User: A methionine on a helix of my target, a HicB family protein from Herbaspirillum, sits against the first helix of a 92-residue minibinder.

The target sequence is MSTTLGAIACKYQDATIKLTPVLRTDGKWTAFVHIDFPDRSTHEFGDFKPGNSKMEALQNAVTAAEQYVRERKKK

The starting binder is SLENEVLPLNDAGADAFRTVPSIIDKYQGKDGTIVDEKAFKKAVQDYLSSISSKKLRSIVRTMFIILLYAFFRENDGLSKKKAAKKARSFTD

In silico complex, binder last:
């Protein structure tokens, strides 16, 4: 497990957000996002707003995930 | 295990997630290591001390531990035990 980058799980409202940092071949960081909702539905996206650091990519991914969760609840 | 912990982002936790990664990033060198661990520990402790709510302070401490654990596992290749011990050492 010496090179494994584990997913980071977050809870926002009633959704569970899992973030997997990904280092792209161009040296930029992005994160794959997986969102689980209480009704067992899911939503996934990746390669959103890459950053120059792993932490920047995680921040961008969390922001996008929170926005998606909020927009979903407007319906 | 720290790999299975879930960060609570509701209310003030979401705001903390915008700050905690920024503090870590500020002290990260080009090779991904923490540069000036003494200054980093002080920055972490100063931020934790600024939080009046015991509940929020505990959440923020956990955020630091989880993110640093993942970092020490991936970037430094530390074992689970060593990574957890080192991550906690900055927040004690």
């Amino acid at each position: 497990m010496s090179t494994t980058l584990g997913a980071i799980a977050c809870k926002y409202q009633d959704a569970t957000i899992k973030l997997t940092p990904v280092l792209r071949t161009d040296g930029k960081w992005t994160a794959f996002v997986h969102i689980d909702f209480p009704d067992r539905s899911t939503h996934e996206f990746g390669d959103f707003k890459p950053g120059n650091s792993k932490m920047e990519a995680l921040q961008n991914a969390v922001t996008a995930a929170e926005q998606y969760v909020r927009e979903r609840k407007k319906k | 295990s720290l790999e299975n912990e879930v960060l609570p982002l509701n209310d003030a936790g979401a705001d903390a997630f915008r700050t905690v990664p920024s503090i870590i990033d500020k002290y990260q060198g080009k090779d991904g290591t923490i540069v000036d661990e003494k200054a980093f520990k002080k920055a972490v402790q100063d931020y934790l001390s600024s939080i009046s709510s015991k509940k929020l302070r505990s959440i923020v401490r956990t955020m630091f531990i989880i993110l640093l654990y993942a970092f020490f596992r991936e970037n430094d290749g530390l074992s689970k035990k060593k990574a957890a011990k080192k991550a906690r050492s900055f927040t004690d």

How do they fit together?

Reply: That residue is target Met55, covered by binder Pro21, Ile24 and Asp25. The binder's N-terminal loop pairs with the target strand from Ala9 to Lys11, and its third helix meets target Leu5 and Ile8. All structures and binding outcomes here are computed predictions, not measurements.

User: Assume Ser22→Tyr + Ile24→Val is introduced into the binder. Is binding predicted to drop?

Reply: Yes, it is predicted to drop sharply. Ser22 hydrogen-bonds to target Gln59 and Ile24 rests on target Met55, whereas the variant has no reliable placement. Tyrosine may be too bulky or valine too short, but their effects cannot be separated.

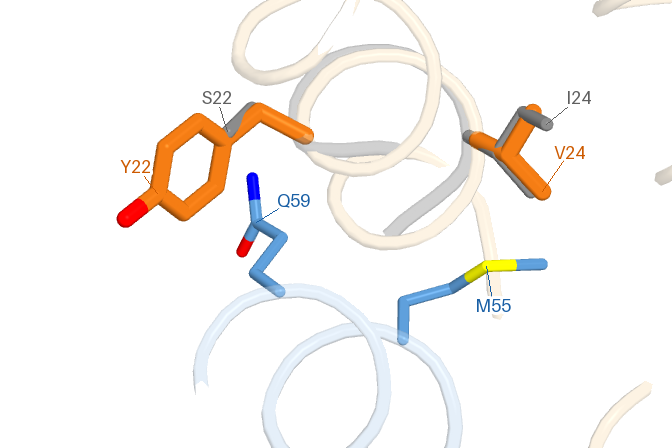
Ser22→Tyr + Ile24→Val is overlaid on the earlier pose near target Met55 and Gln59, with old side chains gray, new ones orange and target residues blue. Each close-up shows one of several predicted models, with close polar atoms joined by dashes; a bond that most other predictions lack is treated as absent in the text.

User: What consequence does Glu3→Asp + Leu7→Phe + Arg18→Lys have?

Reply: Predicted binding becomes much weaker. Originally, Leu7 pairs its backbone with target Ala9 and Lys11, Arg18's backbone bonds to target Gln59, and Glu3 has no stable partner. The new arrangement is too uncertain to single out a cause.

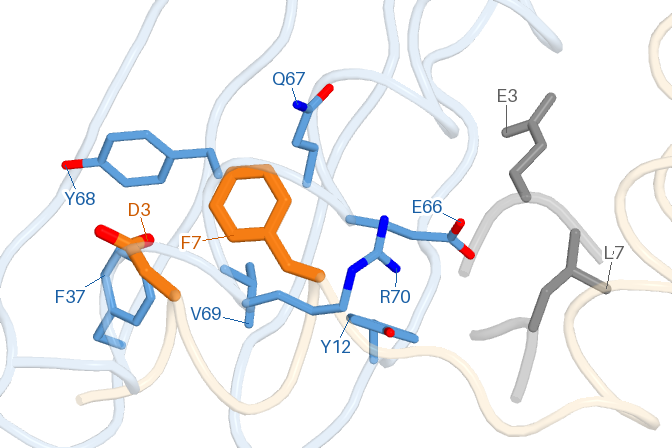
Leu7→Phe + Glu3→Asp is overlaid on the earlier pose, with target residues including Tyr12, Phe37 and Glu66.

User: Evaluate the effect of Arg18→Tyr + Arg73→Ile on affinity.

Reply: Computed affinity decreases. Arg73, in the third helix, has no lasting contact to lose, while Arg18 bonds to target Gln59. Removing two positive charges may matter, but the variant's position is unresolved.

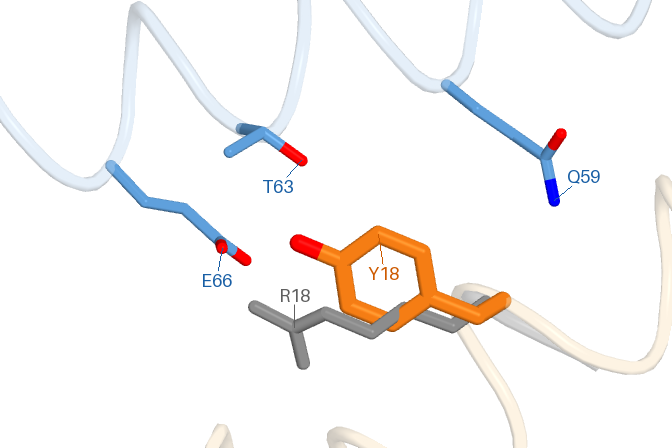
Arg18→Tyr is overlaid on the earlier pose beside target Gln59, Thr63 and Glu66.

User: Suppose Asn10→Ser is introduced. Is binding expected to fall?

Reply: Yes, a large fall is expected. Asn10, in the loop, lies against target Tyr12 and hydrogen-bonds to the backbone of target Gln13. Serine may be too short to do both, and no dependable complex emerges.

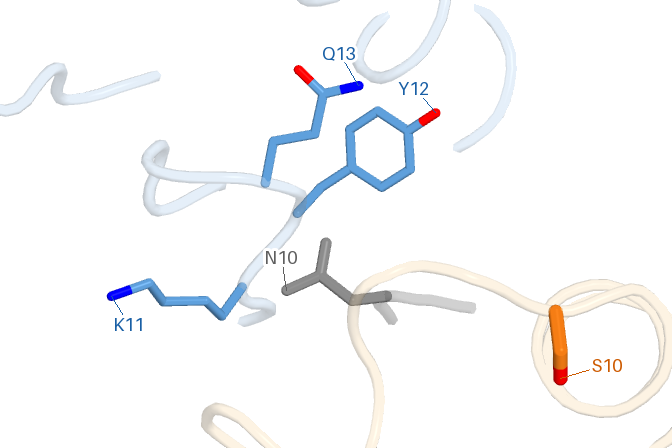
Asn10→Ser is overlaid on the earlier pose beside target Lys11, Tyr12 and Gln13.

User: What does Leu7→Phe alone do to binding?

Reply: Modelled binding becomes weaker. Leucine fits against target Cys10 amid the backbone pairing, while phenylalanine leaves the docking uncertain. A rigid ring may fit poorly where the backbones must stay close.

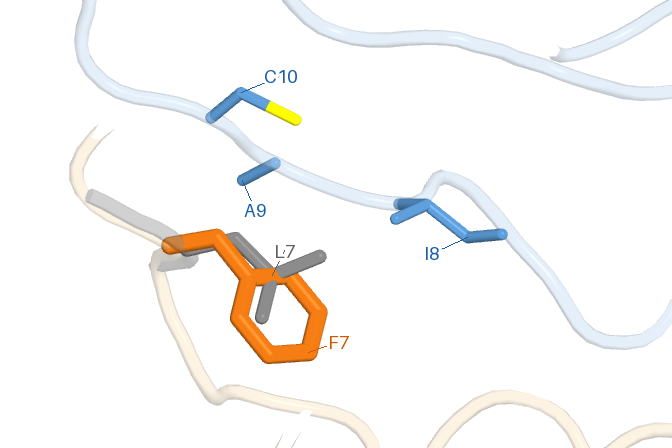
Leu7→Phe appears with target Ile8, Ala9 and Cys10.

User: Evaluate Ile24→Met.

Reply: Predicted affinity decreases. Isoleucine's contact with target Met55 gives way to an unsettled fit. Methionine is also hydrophobic, so the branched, less flexible shape of isoleucine may be what counts.

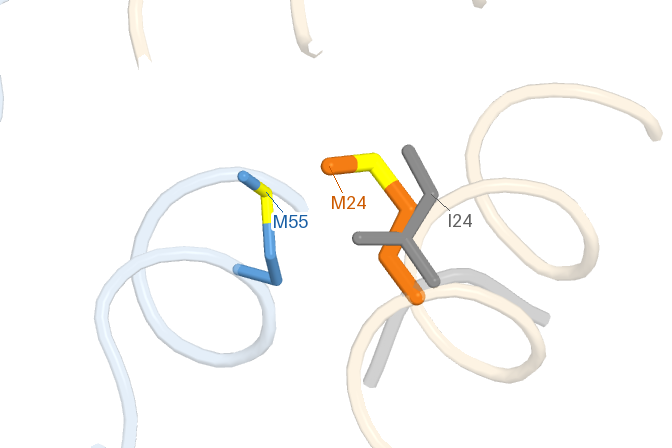
Ile24→Met appears with target Met55.

User: Assume Glu3→Arg is introduced. Is binding predicted to drop?

Reply: Yes, the predicted drop is large, with no convincing bound arrangement. Glu3 sits in the loop without a regular target partner, so contacts do not explain the cost of reversing its charge.

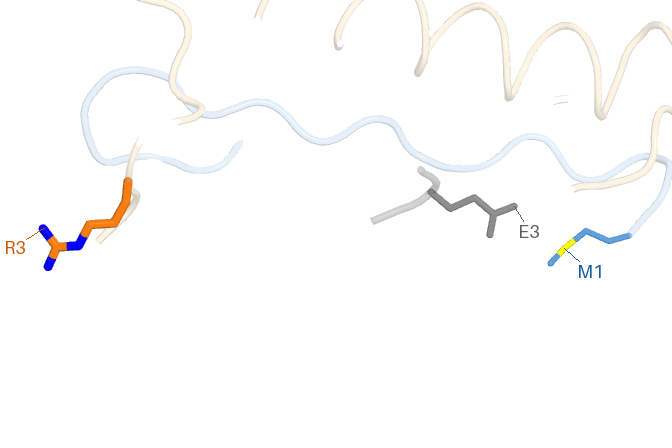
Glu3→Arg is overlaid on the earlier pose near target Met1.

User: What consequence does Leu7→His have?

Reply: Computed binding becomes much weaker. Leucine covers target Cys10, but the histidine design cannot be placed reliably. Together with phenylalanine, this suggests that rings suit the position poorly, especially polar ones.

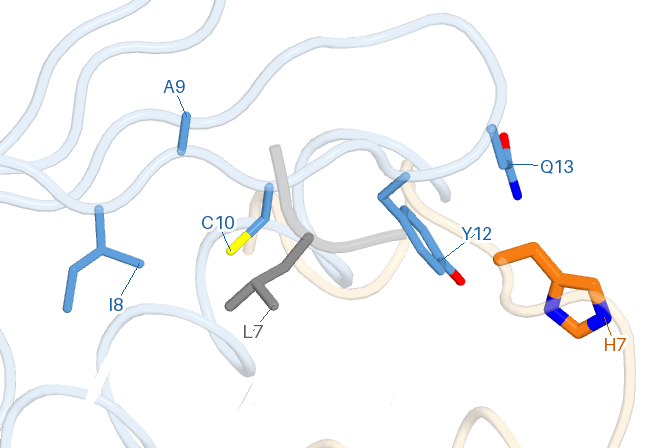
Leu7→His is overlaid on the earlier pose with target Ile8, Ala9, Cys10, Tyr12 and Gln13.

User: Assess how Pro21→Leu + Asp25→Phe affects affinity.

Reply: Affinity is predicted to decrease. Pro21 touches target Met55 and Gln59, and Asp25 hydrogen-bonds to target Ser53. Phenylalanine cannot make that bond, and both larger residues may crowd target Met55, though the new geometry is uncertain.

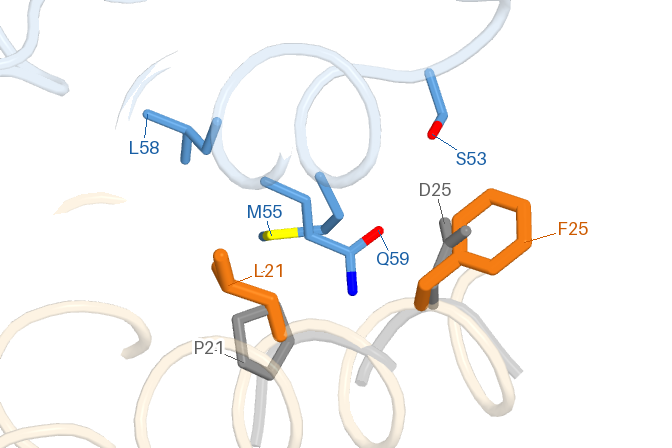
Pro21→Leu + Asp25→Phe appears with target Ser53, Met55, Leu58 and Gln59.

User: With Leu7→Phe + Asn10→Asp + Phe17→Leu, is binding expected to drop?

Reply: Yes, it is expected to drop steeply. The original residues meet target Cys10, Tyr12 and Val62, respectively, and the variant finds no clear position. Phe7 is unfavorable alone, and the others may add to that. The starting sequence remains the working design.

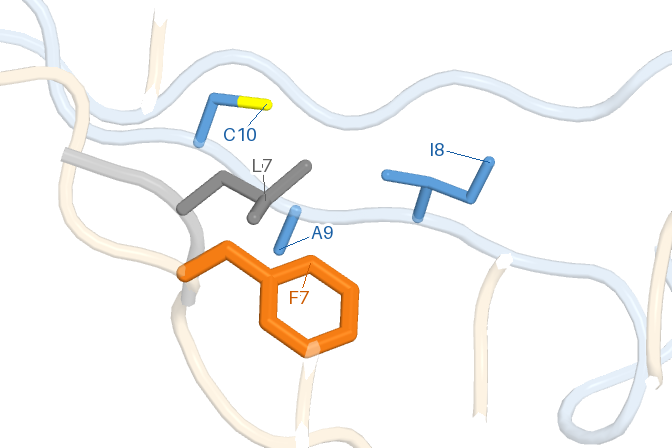
Leu7→Phe is shown beside target Ile8, Ala9 and Cys10.

User: What consequence does Ala14→Met + Arg73→Met have?

Reply: Predicted binding becomes much stronger, and this becomes the working design. In the first helix, Ala14 only grazes target Glu66, whereas Met14 lies against both that residue and target Tyr12. Met73 gains contact with target Leu5. The long nonpolar side chains plausibly cover unused surface, though neither earns the credit alone.

Binder Asp11 also gains a hydrogen bond to target Tyr12 and a salt bridge to target Arg70, while approaching the like-charged target Glu66. The earlier hydrogen bonds from binder Asn10 and Arg18 disappear, as does binder Leu9's contact with target Tyr12.

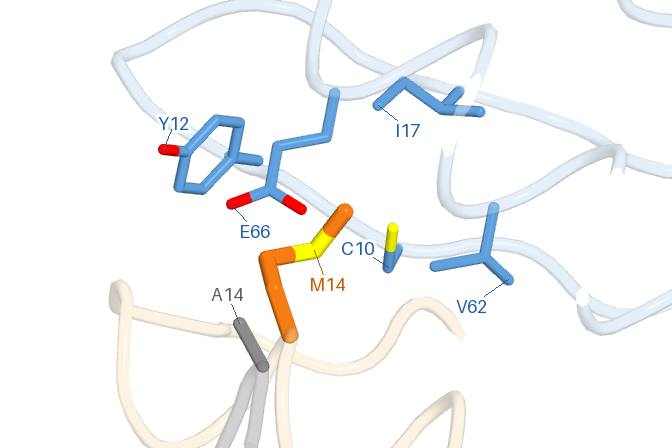
Ala14→Met appears with target Cys10, Tyr12, Ile17, Val62 and Glu66.

User: Evaluate the effect of Ala70→Gln.

Reply: Computed affinity increases, and the replacement is kept. In the third helix, alanine touches target Leu5. Glutamine instead meets target Gly6 and hydrogen-bonds to the backbone of target Ala7. Its amide suits an exposed loop backbone, which seems to outweigh binder Met73 losing target Leu5.

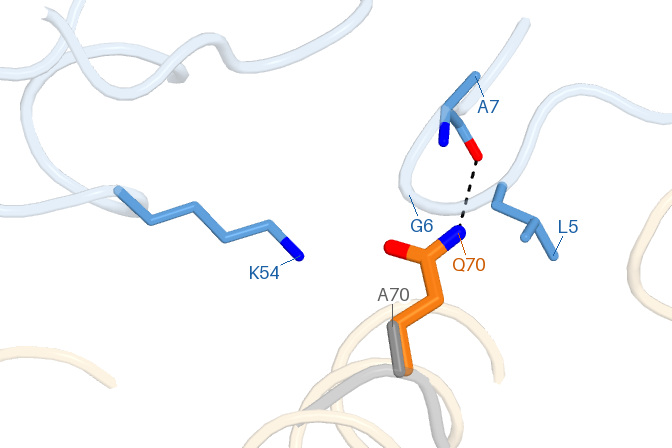
Ala70→Gln appears with target Leu5, Gly6, Ala7 and Lys54.

User: Assume Pro21→Ala + Phe71→Val + Asp92→Gln is introduced. Is binding predicted to drop?

Reply: No, it is predicted to rise, and all three join the working design. Ala21 keeps proline's contacts with target Met55 and Gln59. Val71 brushes target Met55, where phenylalanine has no steady contact, and position 92 stays unengaged.

Binder Met14, Phe17 and Arg18 gain contacts with target Val62, Leu58 and Gln59, respectively, while some packing along the target strand is lost. Removing proline may let the first helix settle better, but that replacement is not isolated.

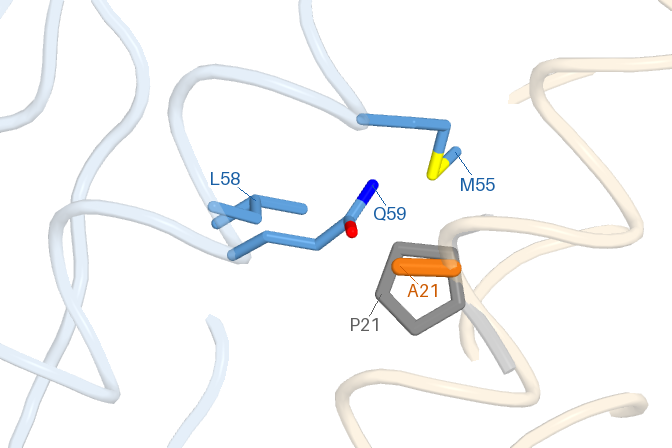
Pro21→Ala appears with target Met55, Leu58 and Gln59.

User: What does Phe17→Leu + Arg18→Lys + Ser22→Ala do to binding?

Reply: Predicted binding is about the same, so the working design stays. Phe17 spans target Ile8, Leu19, Leu58 and Val62, and leucine retains only the last. New contacts from binder Ile66 and Leu67 to target Ile8 and Leu58 may compensate. Lys18 preserves arginine's hydrogen bond to target Thr63 and salt bridge to target Glu66, while either residue at 22 merely skims target Gln59.

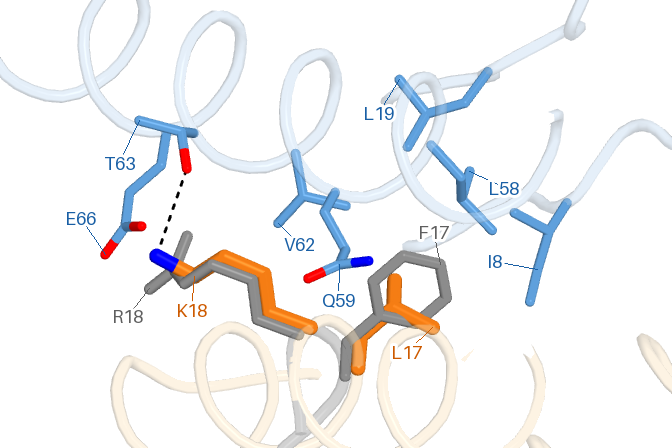
Arg18→Lys + Phe17→Leu appears with target residues including Ile8, Leu58, Val62, Thr63 and Glu66.

User: Evaluate Leu7→Ser + Asp25→Asn + Glu74→Asp.

Reply: Modelled affinity decreases greatly. Ser7 loses leucine's backbone pairing and its contact with target Cys10, and binder Gln70 loses its bond to target Ala7. Asn25 still bonds to target Ser53, and Asp74 keeps glutamate's salt bridge to target Lys54. That points tentatively to position 7, where a hydrophobic side chain may hold the backbone in register.

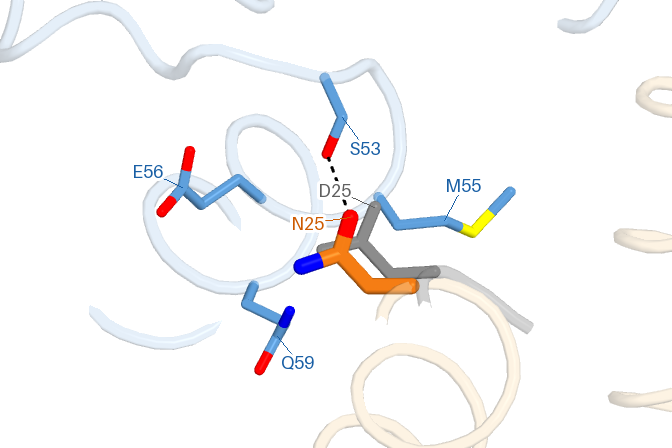
Asp25→Asn appears with target Ser53, Met55, Glu56 and Gln59.

User: Suppose Met14→Leu + Phe17→Tyr + Glu74→Leu is introduced. Is binding expected to fall?

Reply: Yes, a large fall is expected, with no trustworthy placement. Leu14 may lack methionine's reach across target Tyr12, Val62 and Glu66. Tyr17 brings a hydroxyl toward a hydrophobic patch, and Leu74 cannot form the salt bridge to target Lys54. Any of these could contribute.

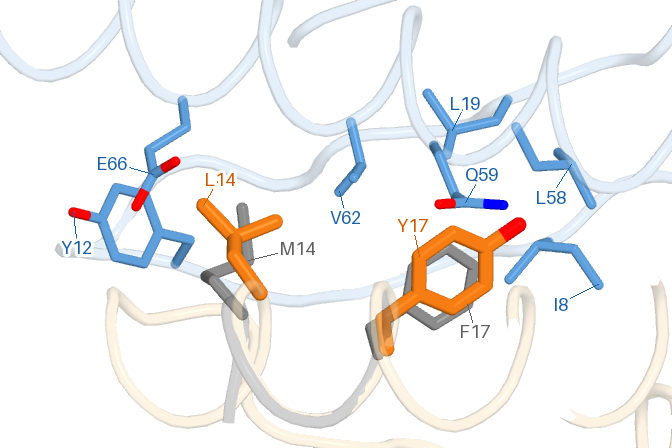
Phe17→Tyr + Met14→Leu is overlaid on the earlier pose with target residues including Tyr12, Leu19, Leu58 and Val62.

User: What consequence does Glu5→Asp + Leu9→Val + Asp11→Ser have?

Reply: Predicted binding becomes weaker. Asp5 loses a faint contact with target Ala9, while Val9 keeps leucine's contacts and adds target Tyr12. Ser11 still bonds to that tyrosine, but offers target Arg70 a hydrogen bond in place of a salt bridge. Binder Leu7 also loses target Ala9 and Cys10, so both lost charge pairing and a looser loop may matter.

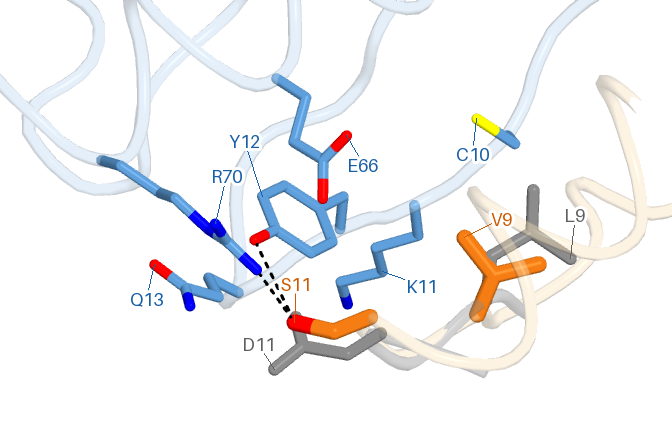
Leu9→Val + Asp11→Ser appears with target residues including Cys10, Tyr12, Glu66 and Arg70.

User: Evaluate Asp25→Asn on its own.

Reply: There is no discernible effect on predicted affinity, and it is not kept. Asparagine retains the bond to target Ser53 and the contact with target Met55, and removing the negative charge near target Glu56 brings no evident gain. The earlier loss involving Asn25 therefore probably comes from Ser7, Asp74 or both.

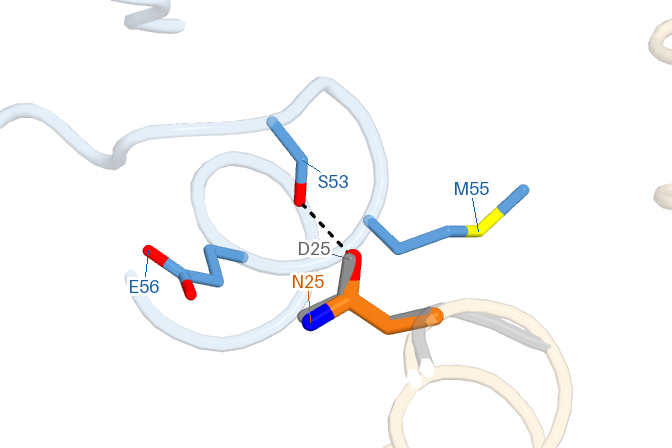
Asp25→Asn is shown beside target Ser53, Met55 and Glu56.

User: Which design ranks highest overall?

Reply: The one carrying Ala14→Met + Pro21→Ala + Ala70→Gln + Phe71→Val + Arg73→Met + Asp92→Gln. It has a confidently modelled interface and is predicted to bind far better than the start.

Its sequence is SLENEVLPLNDAGMDAFRTVASIIDKYQGKDGTIVDEKAFKKAVQDYLSSISSKKLRSIVRTMFIILLYQVFMENDGLSKKKAAKKARSFTQ

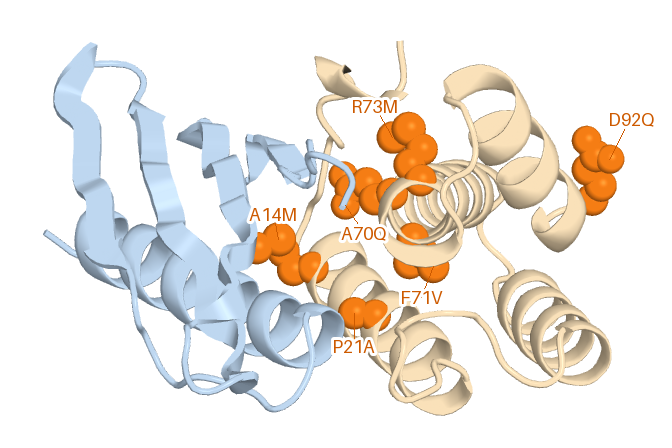
The whole final complex shows the target in pale blue and the binder in pale orange, with side chains that differ from the start as orange spheres.

User: What does this target want from a binder?

Reply: The predictions favor a loop paired with the target strand, with binder Val6, Leu7 and Leu9 around target Cys10. In the first helix, they favor acidic Asp11 facing target Arg70, long nonpolar Met14 by target Tyr12, a hydrophobic residue at 17 and a positive charge at 18 for target Glu66. Around target Met55, they favor small Ala21, branched Ile24, and aspartate or asparagine at 25 to bond with target Ser53. In the third helix, they favor Gln70 for the target's loop backbone and an acid at 74 for target Lys54. Several of these preferences rest on combined replacements.

Single replacements in the starting binder argue against rings at 7, serine at 10, methionine at 24 and arginine at 3. With less certainty, the predictions also disfavor serine at 7 and bulky side chains at 21, 22 and 25.